Biochemist: The target is a DUF1033 family protein from Vagococcus coleopterorum: MYQLQLFIKGIKIVLISEVMTMYQVVTMHGENEPWWFFEDWRDDILTEDSYDDFQVALKAFEKALVNTHTQLPEIKGKDNFLIACWDPQELRYCDDCDEDVQLYHGILLLKDGKKINADGKEAEEAMYYRQKTKCCKRRD

The starting design is an 80-residue minibinder: QRFFRRFFGGNPRFRRLPVKYQRFLFNLARMLYAARNNPEEMEEVIELFMDMYEEVAPEYRELFMEMFEEMYEEVMAEAQ

Folding the sequences together gives this model.
Amino acid sequence: MYQLQLFIKGIKIVLISEVMTMYQVVTMHGENEPWWFFEDWRDDILTEDSYDDFQVALKAFEKALVNTHTQLPEIKGKDNFLIACWDPQELRYCDDCDEDVQLYHGILLLKDGKKINADGKEAEEAMYYRQKTKCCKRRD
Amino acid sequence: QRFFRRFFGGNPRFRRLPVKYQRFLFNLARMLYAARNNPEEMEEVIELFMDMYEEVAPEYRELFMEMFEEMYEEVMAEAQ
């Protein structure tokens, strides 16, 4: 863990194995909400953009969310910046099921390609978006 | 290997579930098989199951749980 790069080849080699935290804003379109992360979930990705700063990524996430929700009336979120928007009329016939299945548009903010843990500083921002997506549920 | 076709393709009890739940269990079975030798991954798969179970309509909860339990047993038997 200490600095091995200092003395290779007489001067140093900068830590080649240094890992930077990266955030990804991902948009998806497919037959599953984005929070299940099934084995081949990446097959439904439409766009993926990477950022090295959380606040920059969060801004991009919010912009993608607003753009998507403007076009799609239904919205639901799970903890850690995982949002599904959909139109109840946007269906796809499933031959294997002999039935129509709902299509979802996913918007995700990820950390190093994985969902953001709820117990970090990022989790405080996640609660904000979770609350906004829950207000769309009415029950009678 | 042939479990997925047998279990999901011809099981009349499984077919009584809404197609969304059928598709979920199929995907979960693939994840469960991949995680069969890794306790941490297995725990993550179980957590996914519980997350969906909380959303399952009440009239299907018992059947959904039964199908998961049968699927789990079949996957683990094939993985030994």
């Amino acid at each position: 863990m200490y600095q091995l790069q200092l003395f290779i080849k007489g001067i140093k080699i900068v830590l080649i194995s240094e890992v930077m935290t990266m955030y990804q804003v991902v948009t998806m379109h497919g037959e599953n909400e984005p929070w299940w992360f099934f084995e081949d979930w990446r097959d439904d990705i439409l766009t993926e953009d990477s950022y090295d700063d959380f606040q920059v990524a969060l801004k991009a996430f919010e912009k993608a969310l607003v753009n998507t929700h403007t076009q799609l009336p239904e919205i639901k979120g799970k903890d850690n910046f995982l949002i599904a928007c959909w139109d109840p009329q946007e269906l796809r016939y499933c031959d294997d099921c002999d039935e129509d299945v709902q299509l979802y548009h996913g918007i995700l903010l990820l950390k190093d390609g994985k969902k953001i843990n709820a117990d970090g500083k990022e989790a405080e921002e996640a609660m904000y978006y979770r609350q906004k997506t829950k207000c769309c549920k009415r029950r009678d | 290997q042939r479990f997925f076709r047998r279990f999901f393709g011809g099981n009349p009890r499984f077919r009584r579930l809404p197609v969304k739940y059928q598709r979920f269990l199929f995907n979960l079975a693939r994840m469960l098989y991949a995680a069969r030798n890794n306790p941490e991954e297995m725990e993550e798969v179980i957590e996914l199951f519980m997350d969906m179970y909380e959303e399952v309509a009440p009239e299907y909860r018992e059947l959904f749980m039964e199908m998961f339990e049968e699927m789990y047993e079949e996957v683990m038997a094939e993985a030994q």

What is the site like?

Structural biologist: Target loops present aromatic W36 and F38 amid acidic E31, E33, E39 and D40. Nearby lie K76, K78 and a largely acidic stretch from C94 to Y104. The binder approaches with helices 3 and 4. All structures and outcomes here are computed, and none has been tested experimentally.

Biochemist: The first candidate replaces two binder residues on helix 3, L28R and R30E. What happens?

Structural biologist: L28 grazes target F38, and R30 forms salt bridges with target E39 and D40. The pair is predicted to bind far worse, with no reliable placement. Putting an acid beside acids, or a charge beside an aromatic ring, could be responsible. The start remains the incumbent, our best design so far.

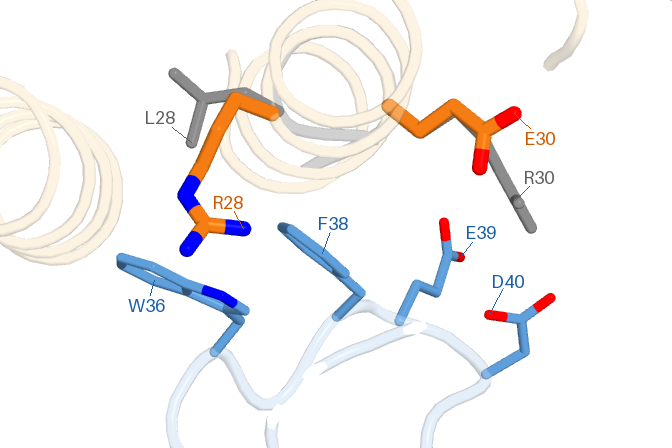
L28R and R30E overlaid on the earlier pose near target W36, F38, E39 and D40, with old side chains gray, new ones orange and target residues blue. Only one of the repeated predictions is pictured each time, with dashes for its possible hydrogen bonds; some don't hold up in repeat predictions, and the text doesn't count them.

Biochemist: What about R30Q with E55R?

Structural biologist: Besides R30's bridges, this involves E55 on helix 4, which pairs with target K76 and K78. Computed binding drops sharply, and again no dependable pose emerges. R55 would face like charges while Q30 gives up its ionic pairing; either may matter.

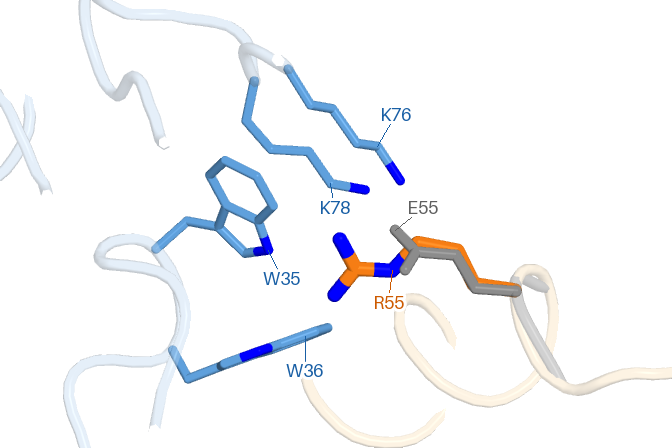
E55R overlaid on the earlier pose, with target W35, W36, K76 and K78.

Biochemist: And K20R with F24Y, on helix 3?

Structural biologist: K20 bridges to target E33 and hydrogen-bonds to Y104; F24 rests against target W36 and F38. This candidate is predicted to bind better and becomes the incumbent. R20 keeps the E33 bridge, while Y24 hydrogen-bonds to E33 and W36. Tyrosine plausibly suits this border between aromatic and acidic surface, though the credit is shared.

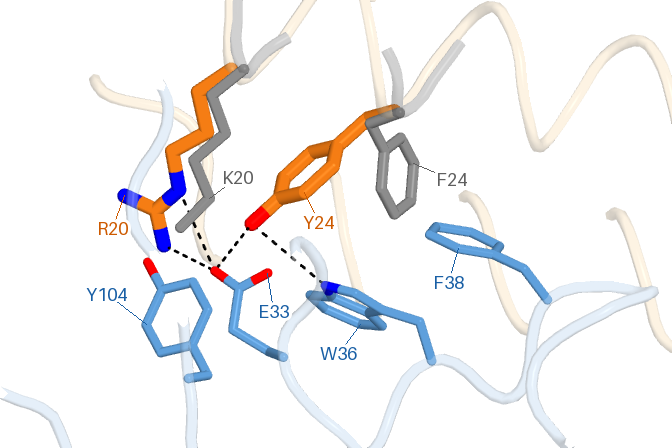
K20R and F24Y with target E33, W36, F38 and Y104.

Biochemist: How do M31I and E55G fare?

Structural biologist: Binder M31 touches target F38, and E55 now lies against W36 as well as the lysines. The change is computed to be strongly unfavorable. I31 still meets F38, but G55 makes no lasting contact, the pose shifts, and binder L48 leaves F38. Glycine may also loosen the helix.

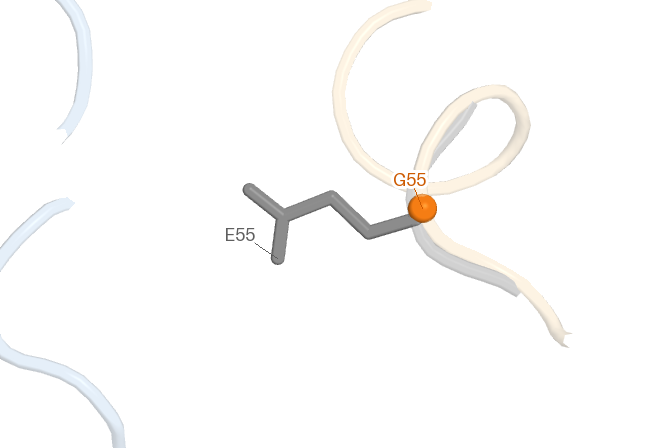
E55G, with the old binder overlaid on the new pose.

Biochemist: Next come Y24F and E55Y.

Structural biologist: Y24 hydrogen-bonds to target E33 and W36, and E55 has the contacts just described. Computed binding falls a long way. F24 retains only contact with W36, while Y55 meets target W35, W36 and K76, hydrogen-bonding to the lysine. Those contacts apparently cannot offset the lost hydroxyl, the changes at 55, or both.

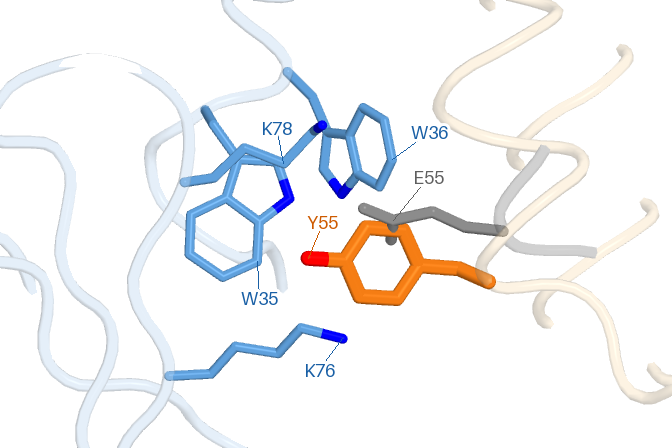
E55Y with target W35, W36, K76 and K78.

Biochemist: What do R23E and A34K do?

Structural biologist: On helix 3, R23 bridges to target E31, hydrogen-bonds to N32 and touches C97 and V101; A34 just reaches target E39. The candidate is predicted to bind much worse. K34 gains a bridge to E39, but E23 sits close to E31, and that repulsion is the likelier cause.

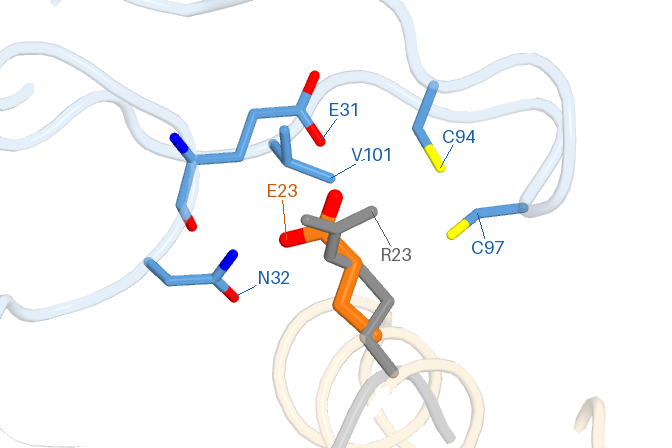
R23E with target E31, N32, C94, C97 and V101.

Biochemist: And Q22R with M52I?

Structural biologist: Q22, on helix 3, has no stable partner; M52, on helix 4, lies against target W36 and F38. Computed binding goes up, giving a new incumbent. R22 bridges to target E99 and hydrogen-bonds to the C97 backbone, I52 keeps both aromatic contacts, and binder Y24 reaches F38. The added charge pairing may help, as may isoleucine's shape.

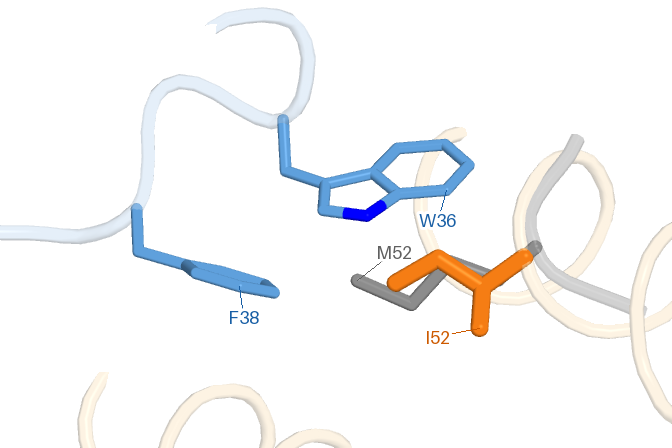
M52I with target W36 and F38.

Biochemist: What about R23L with A34H?

Structural biologist: R23 still has its polar links to target E31 and N32, and A34 skims E39. The pair is computed to be favorable and is carried forward. L23 nestles against E31 and C97, and H34 hydrogen-bonds to E39. Binder R20 now bonds to the backbone of target E31 and Q102 and leans on Y104. So position 23 seems not to need a positive charge.

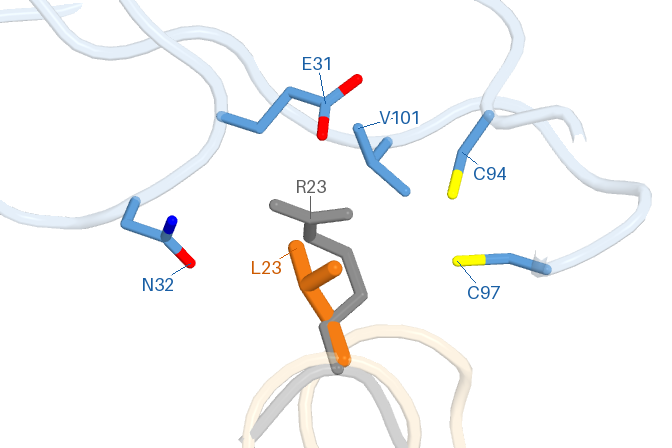
R23L with target E31, N32, C94, C97 and V101.

Biochemist: How about G9K with V19A?

Structural biologist: G9, on helix 1, has no regular contact; V19, on helix 3, touches target C97, E99 and V101. Computed binding is about level, so the incumbent stays. K9 bridges to target D95 and D98, while A19 keeps only E99. A gain and a loss may cancel, or both may be minor.

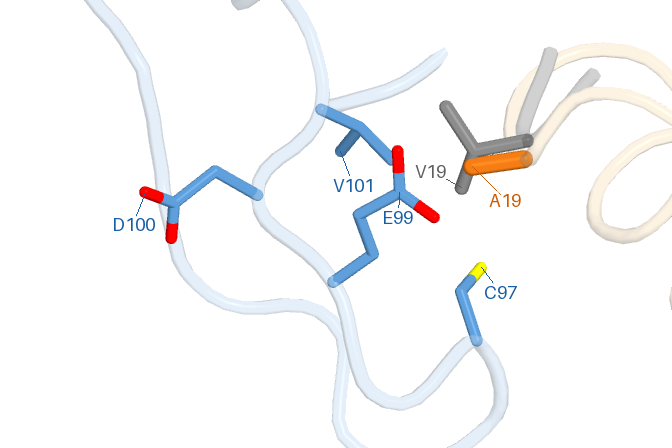
V19A with target C97, E99, D100 and V101.

Biochemist: And G9K with E55D?

Structural biologist: G9 is unengaged, while E55 meets target W36, K76 and K78. The candidate is predicted to bind about as well. K9 bridges to target D98, and the shorter D55 keeps W36 and K78, which appears sufficient here.

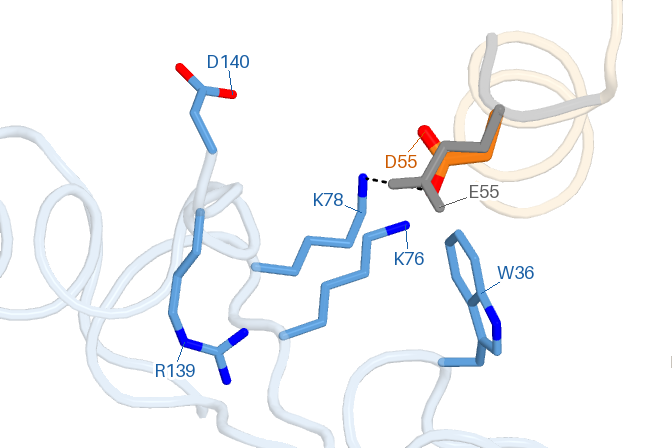
E55D with target W36, K76, K78, R139 and D140.

Biochemist: What of F3Y and N38S?

Structural biologist: Neither binder residue, F3 on helix 1 or N38 in a loop, holds onto the target. Computed binding is essentially unchanged, probably because the replacements make no steady contact either.

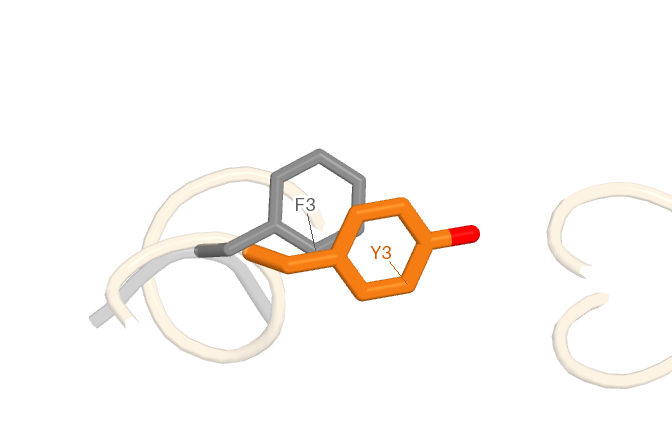
F3Y, with no target residue close enough to draw.

Biochemist: Then E55D with E78M?

Structural biologist: E55 has its tryptophan and lysine partners; binder E78, on helix 5, has none. The pair is computed to be neutral. D55 again keeps target W36 and K78, and M78 stays unengaged, suggesting that the K76 bridge is dispensable.

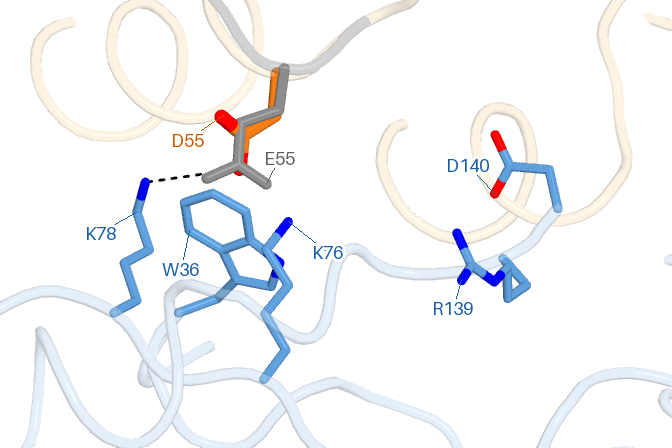
E55D with target W36, K76, K78, R139 and D140.

Biochemist: How do R20F and L23A compare?

Structural biologist: R20 bonds to the target backbone at E31 and Q102 and touches Y104; L23 lies against E31 and C97. Computed binding goes down. F20 loses its hold and A23 only brushes C97. Phenylalanine cannot donate those hydrogen bonds, and alanine probably leaves space unfilled.

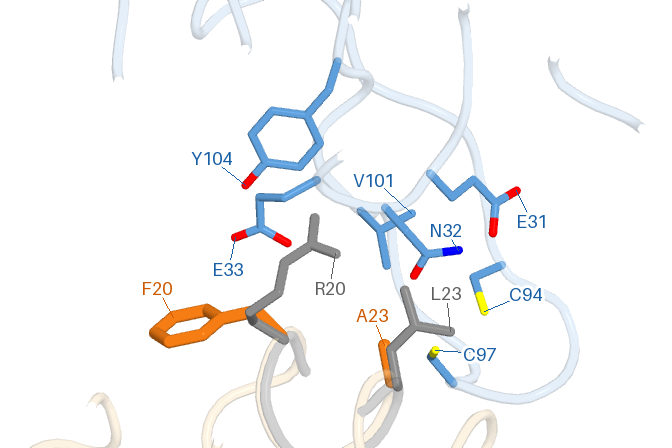
R20F and L23A with target E31, N32, E33, C94, C97, V101 and Y104.

Biochemist: And N37R with E70M?

Structural biologist: Binder N37, in a loop, and E70, on helix 5, lack steady target contacts. Computed binding hardly moves, and the new side chains find no partners either.

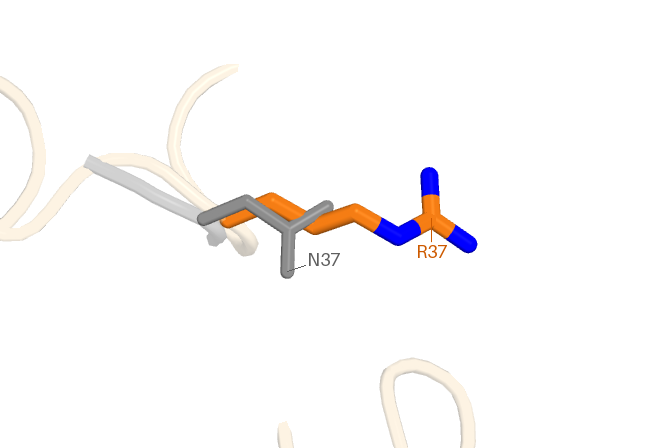
N37R, with no target residue close enough to draw.

Biochemist: What about R2E with G9K?

Structural biologist: Neither helix 1 residue engages the target. This candidate is predicted to bind much like the incumbent. E2 stays unengaged, and K9 only skims target D95, D96 and D98. Its bridges vary between candidates, so they may be loose.

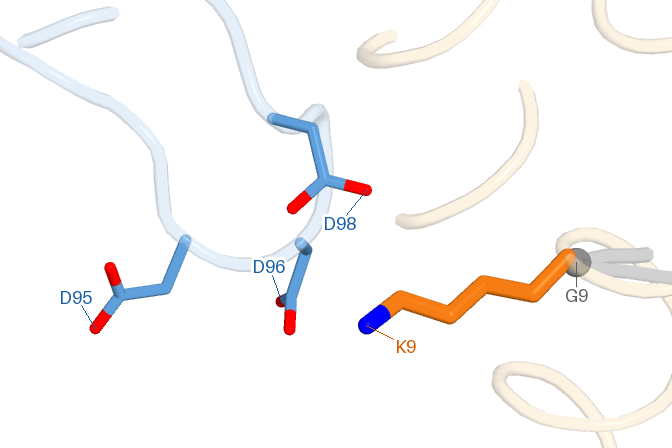
G9K with target D95, D96 and D98.

Biochemist: Next, V19H with I52V?

Structural biologist: V19 touches target C97, E99 and V101, and I52 touches W36 and F38. The pair is computed to be unfavorable. Both replacements keep those partners, and H19 adds a hydrogen bond to E99. However, binder R22 loses its bond to C97, and binder F26 leaves target D96. Histidine may displace its neighbors, or valine may cover the rings less fully.

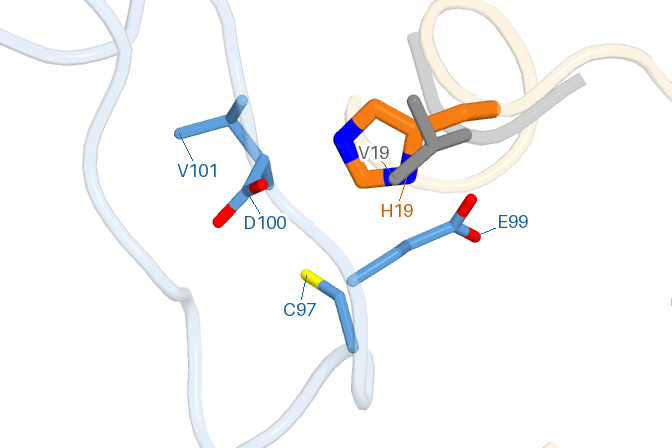
V19H with target C97, E99, D100 and V101.

Biochemist: And F26V with E55Q?

Structural biologist: F26, on helix 3, rests on target D96; E55 meets W36 and both lysines. Computed binding holds roughly steady. V26 keeps D96, and Q55 keeps W36 without either salt bridge, while binder R30 gains a bridge to D96. Charge at 55 therefore looks optional, at least in this combination.

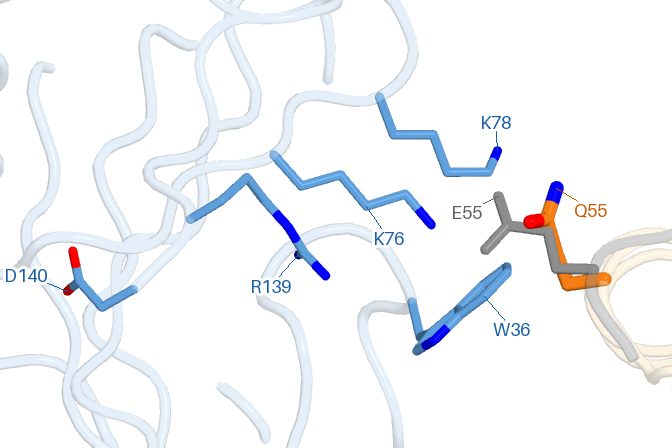
E55Q with target W36, K76, K78, R139 and D140.

Biochemist: What happens with F8L and R30K?

Structural biologist: F8, on helix 1, has no steady partner, and R30 bridges to target D40. The candidate is predicted to bind similarly. L8 stays unengaged, while K30 keeps the bridge and touches E39, so either positive side chain seems to serve.

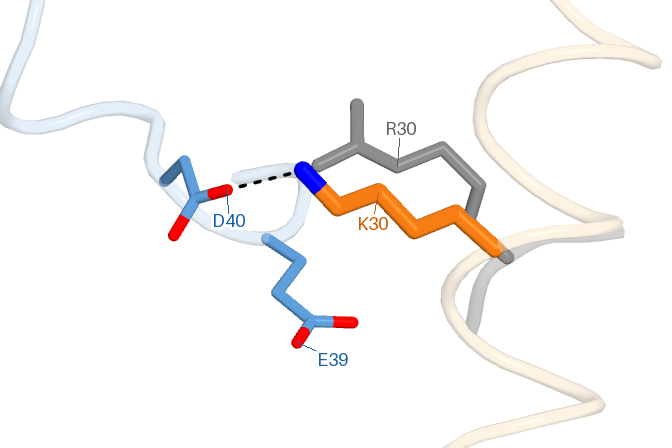
R30K with target E39 and D40.

Biochemist: And R5Y with E55D?

Structural biologist: R5, on helix 1, hydrogen-bonds to the backbone of target D95; E55 meets W36, K76 and K78. Computed binding goes down steeply. Y5 loses the target, and D55 retains only a K76 bridge. Since E55D is tolerated in other pairings, suspicion falls on R5Y, though it is never tried alone.

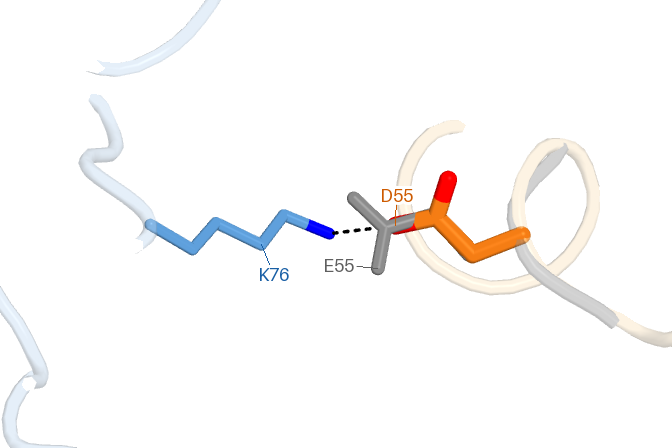
E55D near target K76, with the old binder overlaid on the new pose.

Biochemist: Which design comes out best overall?

Structural biologist: The incumbent carrying K20R, F24Y, Q22R, M52I, R23L and A34H. It is predicted to bind far better than the start, with a confidently modelled interface: QRFFRRFFGGNPRFRRLPVRYRLYLFNLARMLYHARNNPEEMEEVIELFMDIYEEVAPEYRELFMEMFEEMYEEVMAEAQ

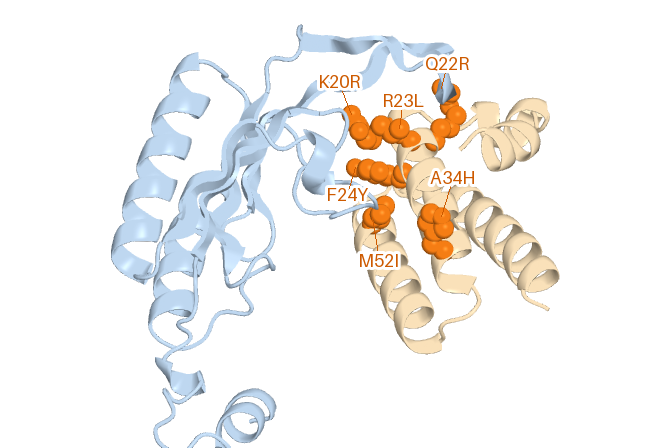
The final complex, with the target pale blue, the binder pale orange and side chains that differ from the start as orange spheres.

Biochemist: What does this target want from a binder?

Structural biologist: The predictions favor hydrophobic cover for target W36 and F38, supplied by binder L28, M31, L48 and I52, with Y24 adding a hydrogen bond to E33. Around that core they favor hydrogen-bond donors and positive charges: R20 for the E31 and Q102 backbone, R22 for C97 and E99, arginine or lysine at 30 for D40, H34 for E39, and probably R5 for D95. Binder V19 and L23 suit the surface around target C97, while position 55 accepts glutamate, aspartate or glutamine, preferably touching W36.

They disfavor acids at binder positions 23 and 30, arginine, glycine or tyrosine at 55, and aromatic replacements for R5 or R20. Every replacement comes paired with another, so these single-position preferences remain inferences.